Nanobody replacements against a PIN domain-containing protein, worked through one at a time

The residue to look at first on this target is K14. It is a lysine at the end of a helix, right beside the short G15-N16 loop, and in the starting model the binder reaches it from three directions: CDR1, CDR2 and CDR3. Around it lie a greasy patch (F10, I13, L41, V45, W53) and a good deal of charge, with D44, E48 and E49 on one side and R17, D20 and K23 on the other. A binder here has to serve both kinds of surface.

The target is a PIN domain-containing protein from a Candidatus Woesearchaeota archaeon, and the binder is a nanobody. Every structure here is a computed model, and every call of stronger or weaker binding was derived from such models, not from a measurement.

Target sequence: MYFFDTYALFELIKGNRQYDKYKGYALKVCVLNIAELYWGLIKDVGMEESDKWLQKYKFEIITIDYNLILSAVKFRYEHKKQDISLTDSIGYLLAKKYGLKFLTGDKEFENFPNVEFVK

Starting nanobody: QVQLVESGGGLVQPGGSLRLSCVASGFTDSNAWMNWFRQAPGKEREFVAGVTGSGSTTYYADSVKGRFTVSRDDAKNTVYLQMNSLKPEDTGVYYCKRIESYGKPSLWGQGTQVTVSS

The two are predicted to dock like this:
Amino acid sequence: MYFFDTYALFELIKGNRQYDKYKGYALKVCVLNIAELYWGLIKDVGMEESDKWLQKYKFEIITIDYNLILSAVKFRYEHKKQDISLTDSIGYLLAKKYGLKFLTGDKEFENFPNVEFVK
Amino acid sequence: QVQLVESGGGLVQPGGSLRLSCVASGFTDSNAWMNWFRQAPGKEREFVAGVTGSGSTTYYADSVKGRFTVSRDDAKNTVYLQMNSLKPEDTGVYYCKRIESYGKPSLWGQGTQVTVSS
């Protein structure tokens, strides 16, 4: 159903009510979203509590292959004026590849196809 | 301008209690993750306790679990930290931290001093 970008993961975890309806879905992400989430949790609650938070959630991690990375770099370059991150470029293309909607609150994606935009 | 103001700190004997408040001014969004941190002299700030934006989940550092309770009153834009069974190691400046949307810097209060001494 949805690929959760890092923005969406954070907002869901911290209790943003706009994300309540997405709590019933599998948390489909890639490893880079986990890296960004862990970094942010460490800043917010410290390393020890962050480990506990990660253990509470069951992520469905979608693997990234070589060709997808090349496509993501090309996508990012083609949209360089929007200043889209590599992580979001990868997630957006993974969502397209697997028939998922890209769930995000990043304004840069608001008008892209196949996006569920929630702030 | 958005500001967080902590209050309720003071001097208390071991075993005593204090209730800290963090009042947000200029906020229009009560759906924020709110954390308490503390800093003892010569140490880095450490996480103490927090509450999610929905208010349904609270979480605590192991050192305060069972003794401290965090709560929120969204109508007053206020987060509380009830501190019971206080110990000298709880001494420090207590800071309120508001976690903004992903990609935005977090907001900190100026802190309130808590001193637990026999």

Numbers simply count along each chain, so they won't match the usual antibody schemes. "The reference" means the best design so far, beginning with the sequence above.

The first variant was G53Y, in CDR2. In the reference, G53 made a backbone-to-backbone hydrogen bond with the target's K14 and offered no side chain. If this replacement were made, binding to the target would probably be untouched, so the reference stayed as it was. Y53 kept the K14 bond and lay against G15 and N16, but the neighbouring S54 lost its contacts with G15, and F47 lost E49. The likeliest reading is that the gains of a large ring were offset by those losses.

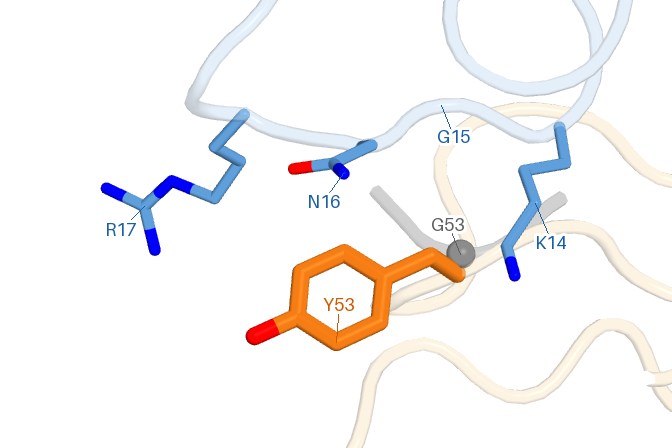
Close-up of G53Y, with the old side chain in gray, the new one in orange and target residues K14, G15, N16 and R17 in blue. In every panel, a dashed line is a polar contact in that particular model; a bond that most other predictions lack is treated as absent in the text.

Next came Y102E, in CDR3. Y102 sat among the target's T6, Y7 and F10, and its backbone hydrogen-bonded to E11. It seems that the Y102E variant is predicted to hold the target less strongly than the reference, which was kept. The model gave no reliable placement for E102, so there are no new contacts to read. A plausible reason is that a charged side chain is a poor substitute for an aromatic ring beside Y7 and F10.

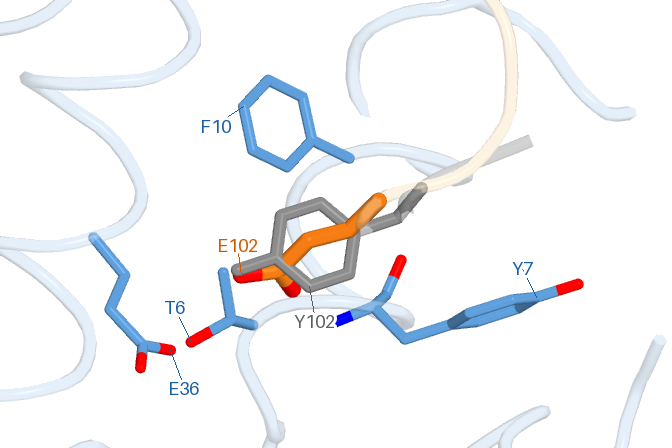
Close-up of Y102E, showing target residues T6, Y7, F10 and E36.

Then there was I99E, also in CDR3, where the isoleucine rested against the target's D44. Consider this replacement one that tends to worsen predicted binding; the reference did not change. Again the new side chain could not be placed with confidence. Putting a negative charge next to an aspartate probably invites repulsion, and that is the simplest explanation.

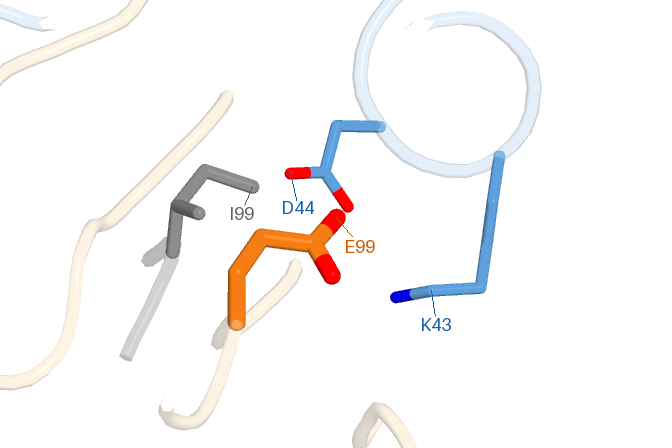
Close-up of I99E, showing target residues K43 and D44.

The T52F variant went back to CDR2, where T52 lay against K14. Binding was evaluated computationally for this replacement, which was predicted to hurt it, and the reference was retained. No dependable pose came out for F52. Phenylalanine is much larger than threonine, so crowding is a fair guess, though only a guess.

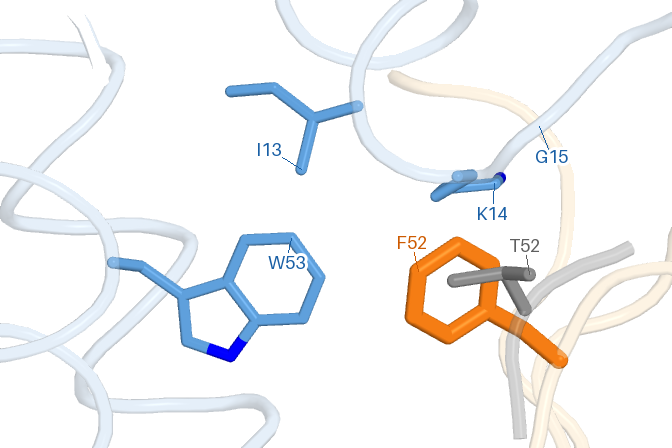
Close-up of T52F, showing target residues I13, K14, G15 and W53.

With N35E the change was in CDR1. The side chain of N35 hydrogen-bonded to the backbone of the target's D44. In the model, this replacement rendered the binder less sticky toward the target, so it was not carried forward. The position of E35 was too uncertain to describe. As with I99E, a new negative charge close to D44 probably counted against it.

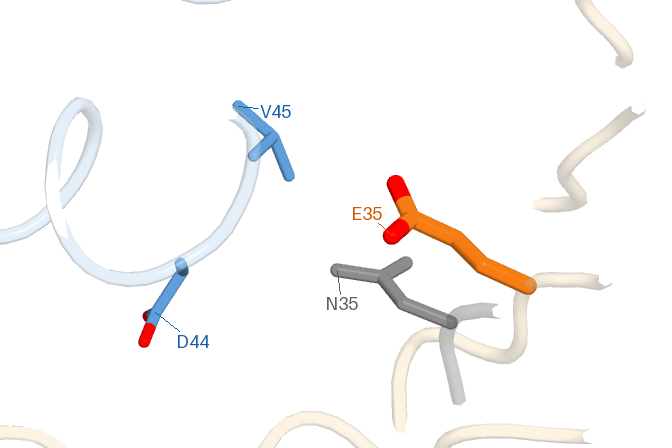
Close-up of N35E, showing target residues D44 and V45.

Y102V returned to the tyrosine that sat among T6, Y7 and F10. This time the replacement was greasy rather than charged. The variant's predicted grip on the target was looser than before, and the reference stood. V102 had no trustworthy placement either. Valine is hydrophobic but small and without a ring, so hydrophobic character alone was probably not enough here.

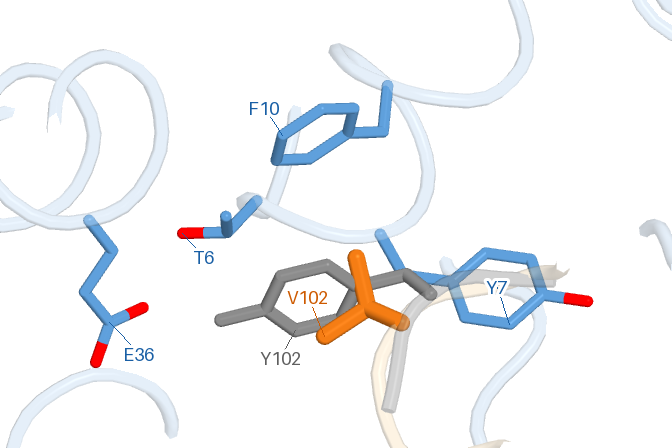
Close-up of Y102V, showing target residues T6, Y7, F10 and E36.

T52E put an acidic side chain at the CDR2 threonine that lay against K14. If this replacement were made, binding would probably be compromised, so T52 stayed. The model did not settle on a pose for E52, so whether the glutamate ever paired with the lysine is unknown. Like phenylalanine, glutamate is bulkier than threonine, and size may be the common problem.

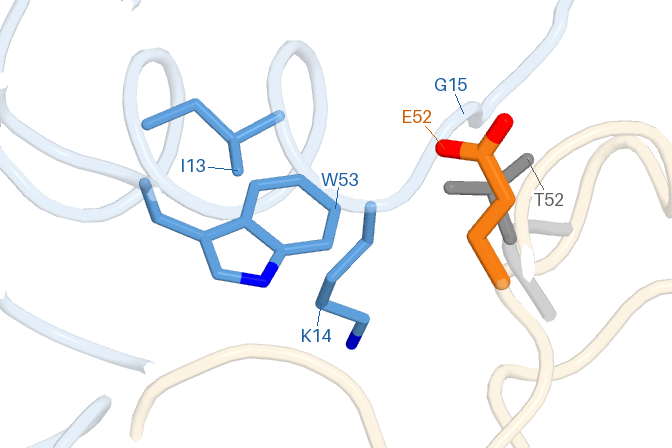
Close-up of T52E, showing target residues I13, K14, G15 and W53.

The W33D variant changed a CDR1 tryptophan that covered I13, K14, L41 and W53 on the target. It seems that this variant is predicted to attach less strongly than the reference, which was kept. D33 had no confident position. The likely reason is the loss of a broad aromatic surface, replaced by a small charged group facing a mostly greasy patch.

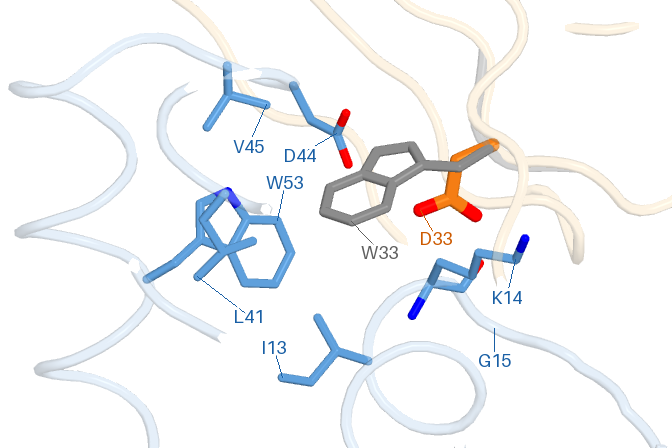
Close-up of W33D, with the variant laid onto the earlier design's pose and target residues I13, K14, G15, L41, D44, V45 and W53 shown.

Y102N tried a polar, uncharged side chain in place of the same CDR3 tyrosine, which still had T6, Y7 and F10 around it. Consider this another replacement that tends to worsen predicted binding; nothing was carried forward. N102 could not be placed reliably. Asparagine can hydrogen-bond but has no ring, which fits the idea that the aromatic group matters at this position.

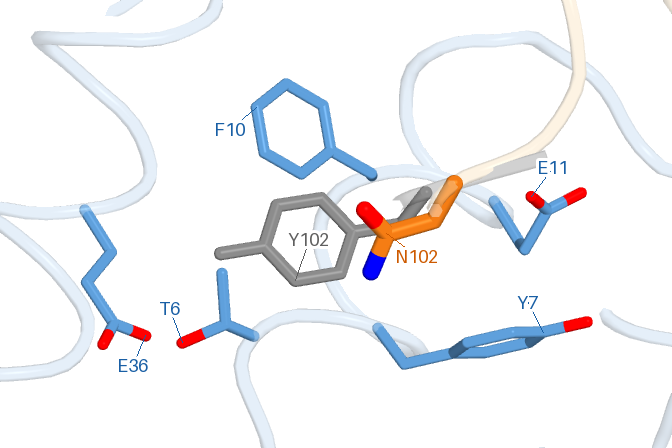
Close-up of Y102N, showing target residues T6, Y7, F10, E11 and E36.

G53A went back to the CDR2 glycine with its backbone bond to K14, this time adding just one methyl group. Binding was evaluated in the same computed way, and the replacement was predicted to help, so G53A became the new reference. A53 kept the backbone bond and added contact with K14 through its side chain. S54 lost its hydrogen bond and close contact with G15, so the gain was not free. A small side chain touching K14 without needing much room is the probable benefit.

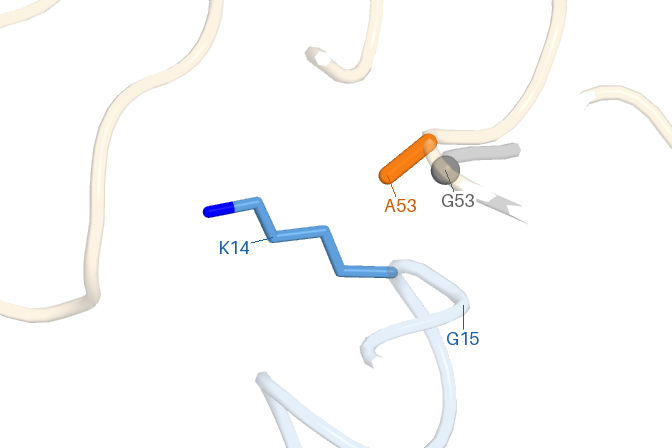
Close-up of G53A, showing target residues K14 and G15.

On that new reference, S101I was tried in CDR3. S101 had only glancing contact with Y7, E11 and K14. In the model, the replacement made the binder less sticky toward the target, and the reference was unchanged. There was no confident pose for I101, and the earlier contacts were too slight to explain the drop. Isoleucine's extra bulk may have been hard to fit in, but that is tentative.

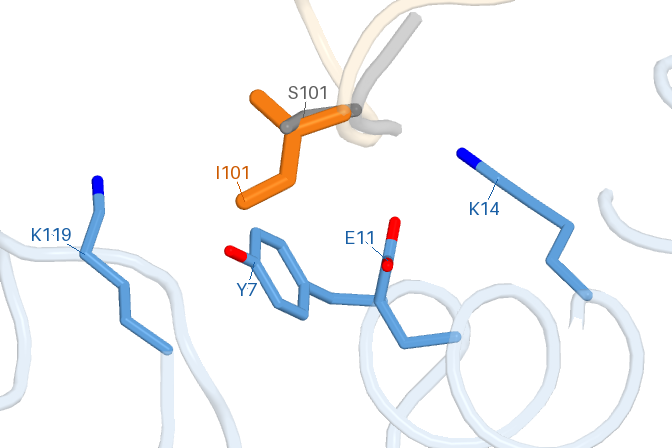
Close-up of S101I, showing target residues Y7, E11, K14 and K119.

A53K then tested a long, positively charged side chain where A53 touched K14 and shared a backbone hydrogen bond with it. The variant's predicted grip was looser than before, so alanine stayed. K53 was not placed with any certainty. Two lysines brought close together would be expected to repel each other, which is the likeliest cause.

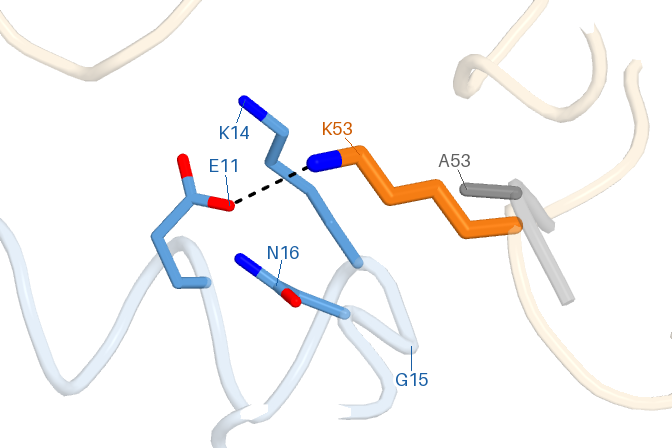
Close-up of A53K, showing target residues E11, K14, G15 and N16.

The next variant, S54D, was one residue along in CDR2. In the current reference S54 only brushed K14 and G15. If this replacement were made, binding would probably be improved, and S54D was added to the reference alongside G53A. D54 formed a salt bridge with the target's K23, touched G15 and R17, and regained the backbone-to-backbone bond with G15. It also sat near D20, a like charge that probably costs something. The likely reason for the net gain is a negative charge placed among positive ones.

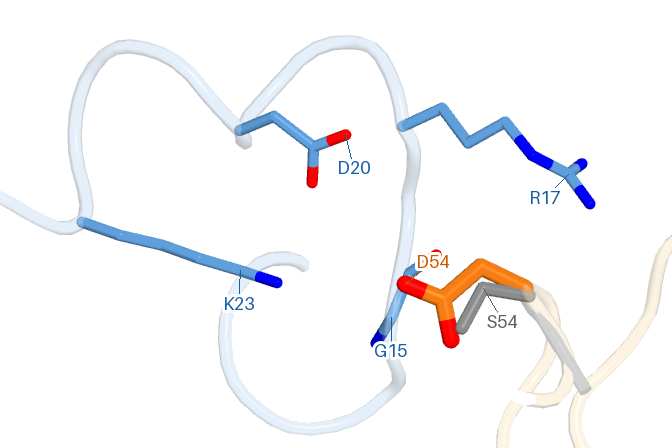
Close-up of S54D, showing target residues G15, R17, D20 and K23.

N31D put a negative charge in CDR1, at a residue with no lasting contact with the target in this reference. It seems that the variant is predicted to bind about as strongly as the reference, so N31 was kept. D31 made only a light touch on R17, and so weak an interaction would not be expected to shift much.

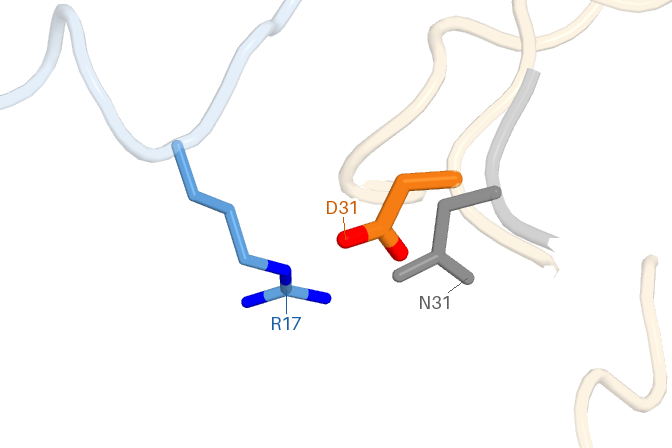
Close-up of N31D, showing target residue R17.

S30N changed the CDR1 residue next door, which also had no steady contact with the target. Consider this one that tends to improve predicted binding; it joined G53A and S54D in the reference. N30 itself still touched nothing consistently. Elsewhere, N31 gained a backbone hydrogen bond to K14 and contact with N16, while the K97 side chain exchanged its salt bridge with D44 for a hydrogen bond to D44's backbone. Y59 lost V45 and Y102 lost Y7. The benefit may be indirect, through N31, but the contacts don't prove it.

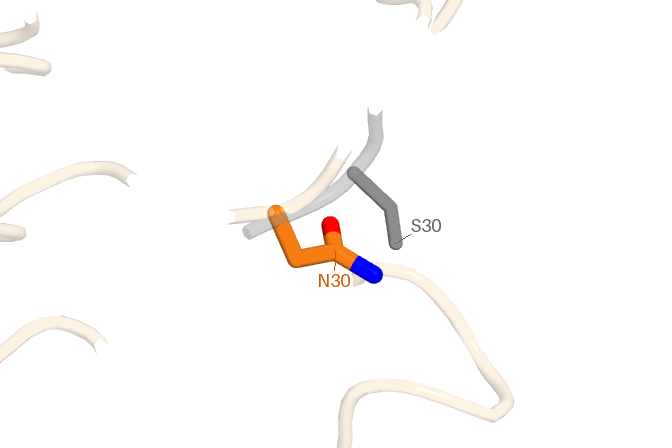
Close-up of S30N, where no target residue is close enough to be drawn.

Y59F removed only the hydroxyl from a CDR2 tyrosine that lay against the target's W53. Binding was evaluated by the same modelling, and the replacement was predicted neither to help nor to hurt, so Y59 remained. F59 kept the same contact with W53. The hydroxyl had no recorded partner on the target, so losing it was probably of little consequence.

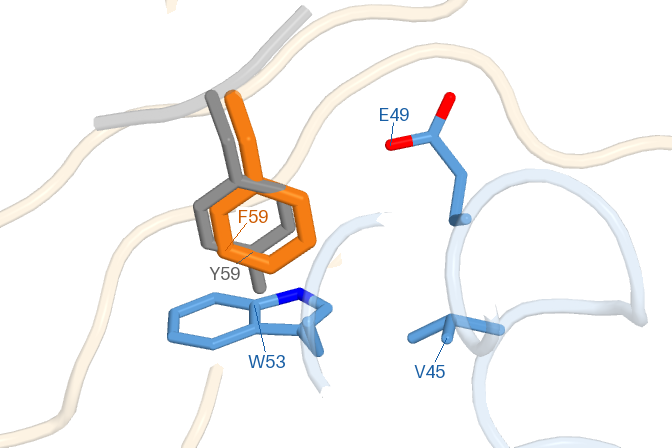
Close-up of Y59F, showing target residues V45, E49 and W53.

Y102P tested the CDR3 tyrosine again. In this reference Y102 touched T6, F10 and E36, and its side chain hydrogen-bonded to the backbone of E36. In the model, the replacement left the binder less sticky toward the target, and it was dropped. Here the pose could be read: P102 still lay against Y7 and F10, but the contact and hydrogen bond with E36 were gone. Proline can't supply the tyrosine's ring or hydroxyl, which probably accounts for the loss.

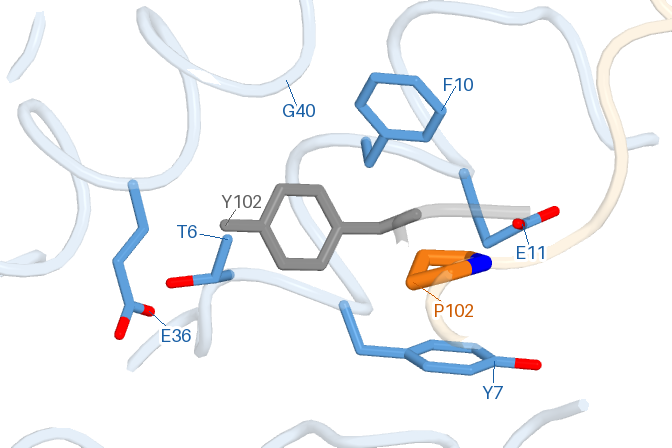
Close-up of Y102P, showing target residues T6, Y7, F10, E11, E36 and G40.

N31E revisited CDR1, where N31 now had its backbone bond to K14 and its contact with N16. The variant's predicted grip was looser than before, so the asparagine stayed. E31 did form a salt bridge with R17, but both N31 contacts disappeared, as did K97's bond to the backbone of D44 and Y102's contacts with E36. One new salt bridge probably didn't make up for that much disruption.

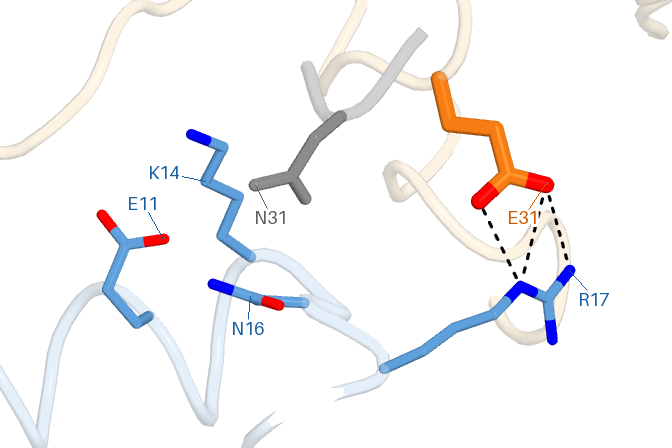
Close-up of N31E, showing target residues E11, K14, N16 and R17.

Y59S took the whole ring away from the CDR2 residue resting on W53. If this replacement were made, binding would probably be improved, so Y59S was added to the reference. S59 gave up W53 and hydrogen-bonded to E49, while S106 in CDR3 gained a hydrogen bond to D44. A small polar side chain probably suits the acidic E49 better than a ring does.

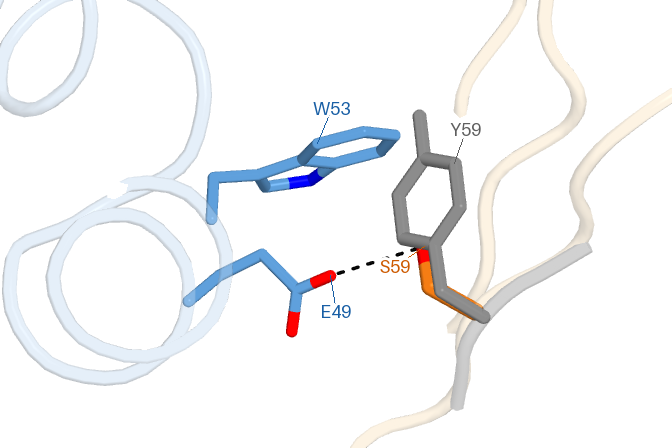
Close-up of Y59S, showing target residues E49 and W53.

That leaves Y59S as the last addition and the best design overall, carrying S30N + G53A + S54D + Y59S. It was predicted to bind far better than the starting nanobody, with a confidently modelled interface.

Final nanobody: QVQLVESGGGLVQPGGSLRLSCVASGFTDNNAWMNWFRQAPGKEREFVAGVTADGSTTSYADSVKGRFTVSRDDAKNTVYLQMNSLKPEDTGVYYCKRIESYGKPSLWGQGTQVTVSS

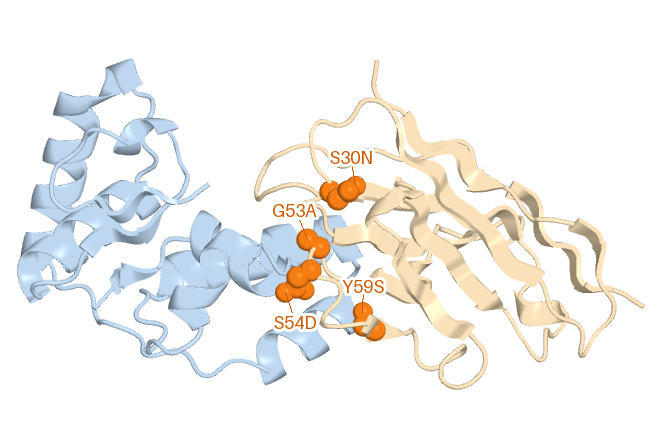
The whole final complex, with the target in pale blue, the binder in pale orange and the side chains that differ from the start as orange spheres.

As for what this target wants, the predictions favor a large aromatic at each of two positions. W33 covers the greasy patch of F10, I13, L41, V45 and W53 along with K14, and aspartate was a poor swap in the models. Y102 works next to T6, F10 and E36, and none of glutamate, valine, asparagine or proline was predicted to replace it well.

Around K14, they favor small side chains. Alanine at 53 came out ahead of glycine, tyrosine only matched glycine, and lysine fell behind alanine. Threonine at 52 outdid both phenylalanine and glutamate, so an opposite charge near K14 is not enough by itself. At 101, the predictions favor keeping serine over isoleucine, though the reason is unclear.

Charge needs care. Aspartate at 54 is favored near R17 and K23, but acids at 35 and 99, close to D44, are best avoided. At 31, asparagine is the safer choice: aspartate was predicted to change little, and glutamate to weaken binding despite reaching R17. Asparagine at 30 is favored too, probably for indirect reasons. At 59, a small polar serine facing E49 is preferred over either aromatic tried. All of this is what the models favor, and whether any of these nanobodies really binds is still unknown.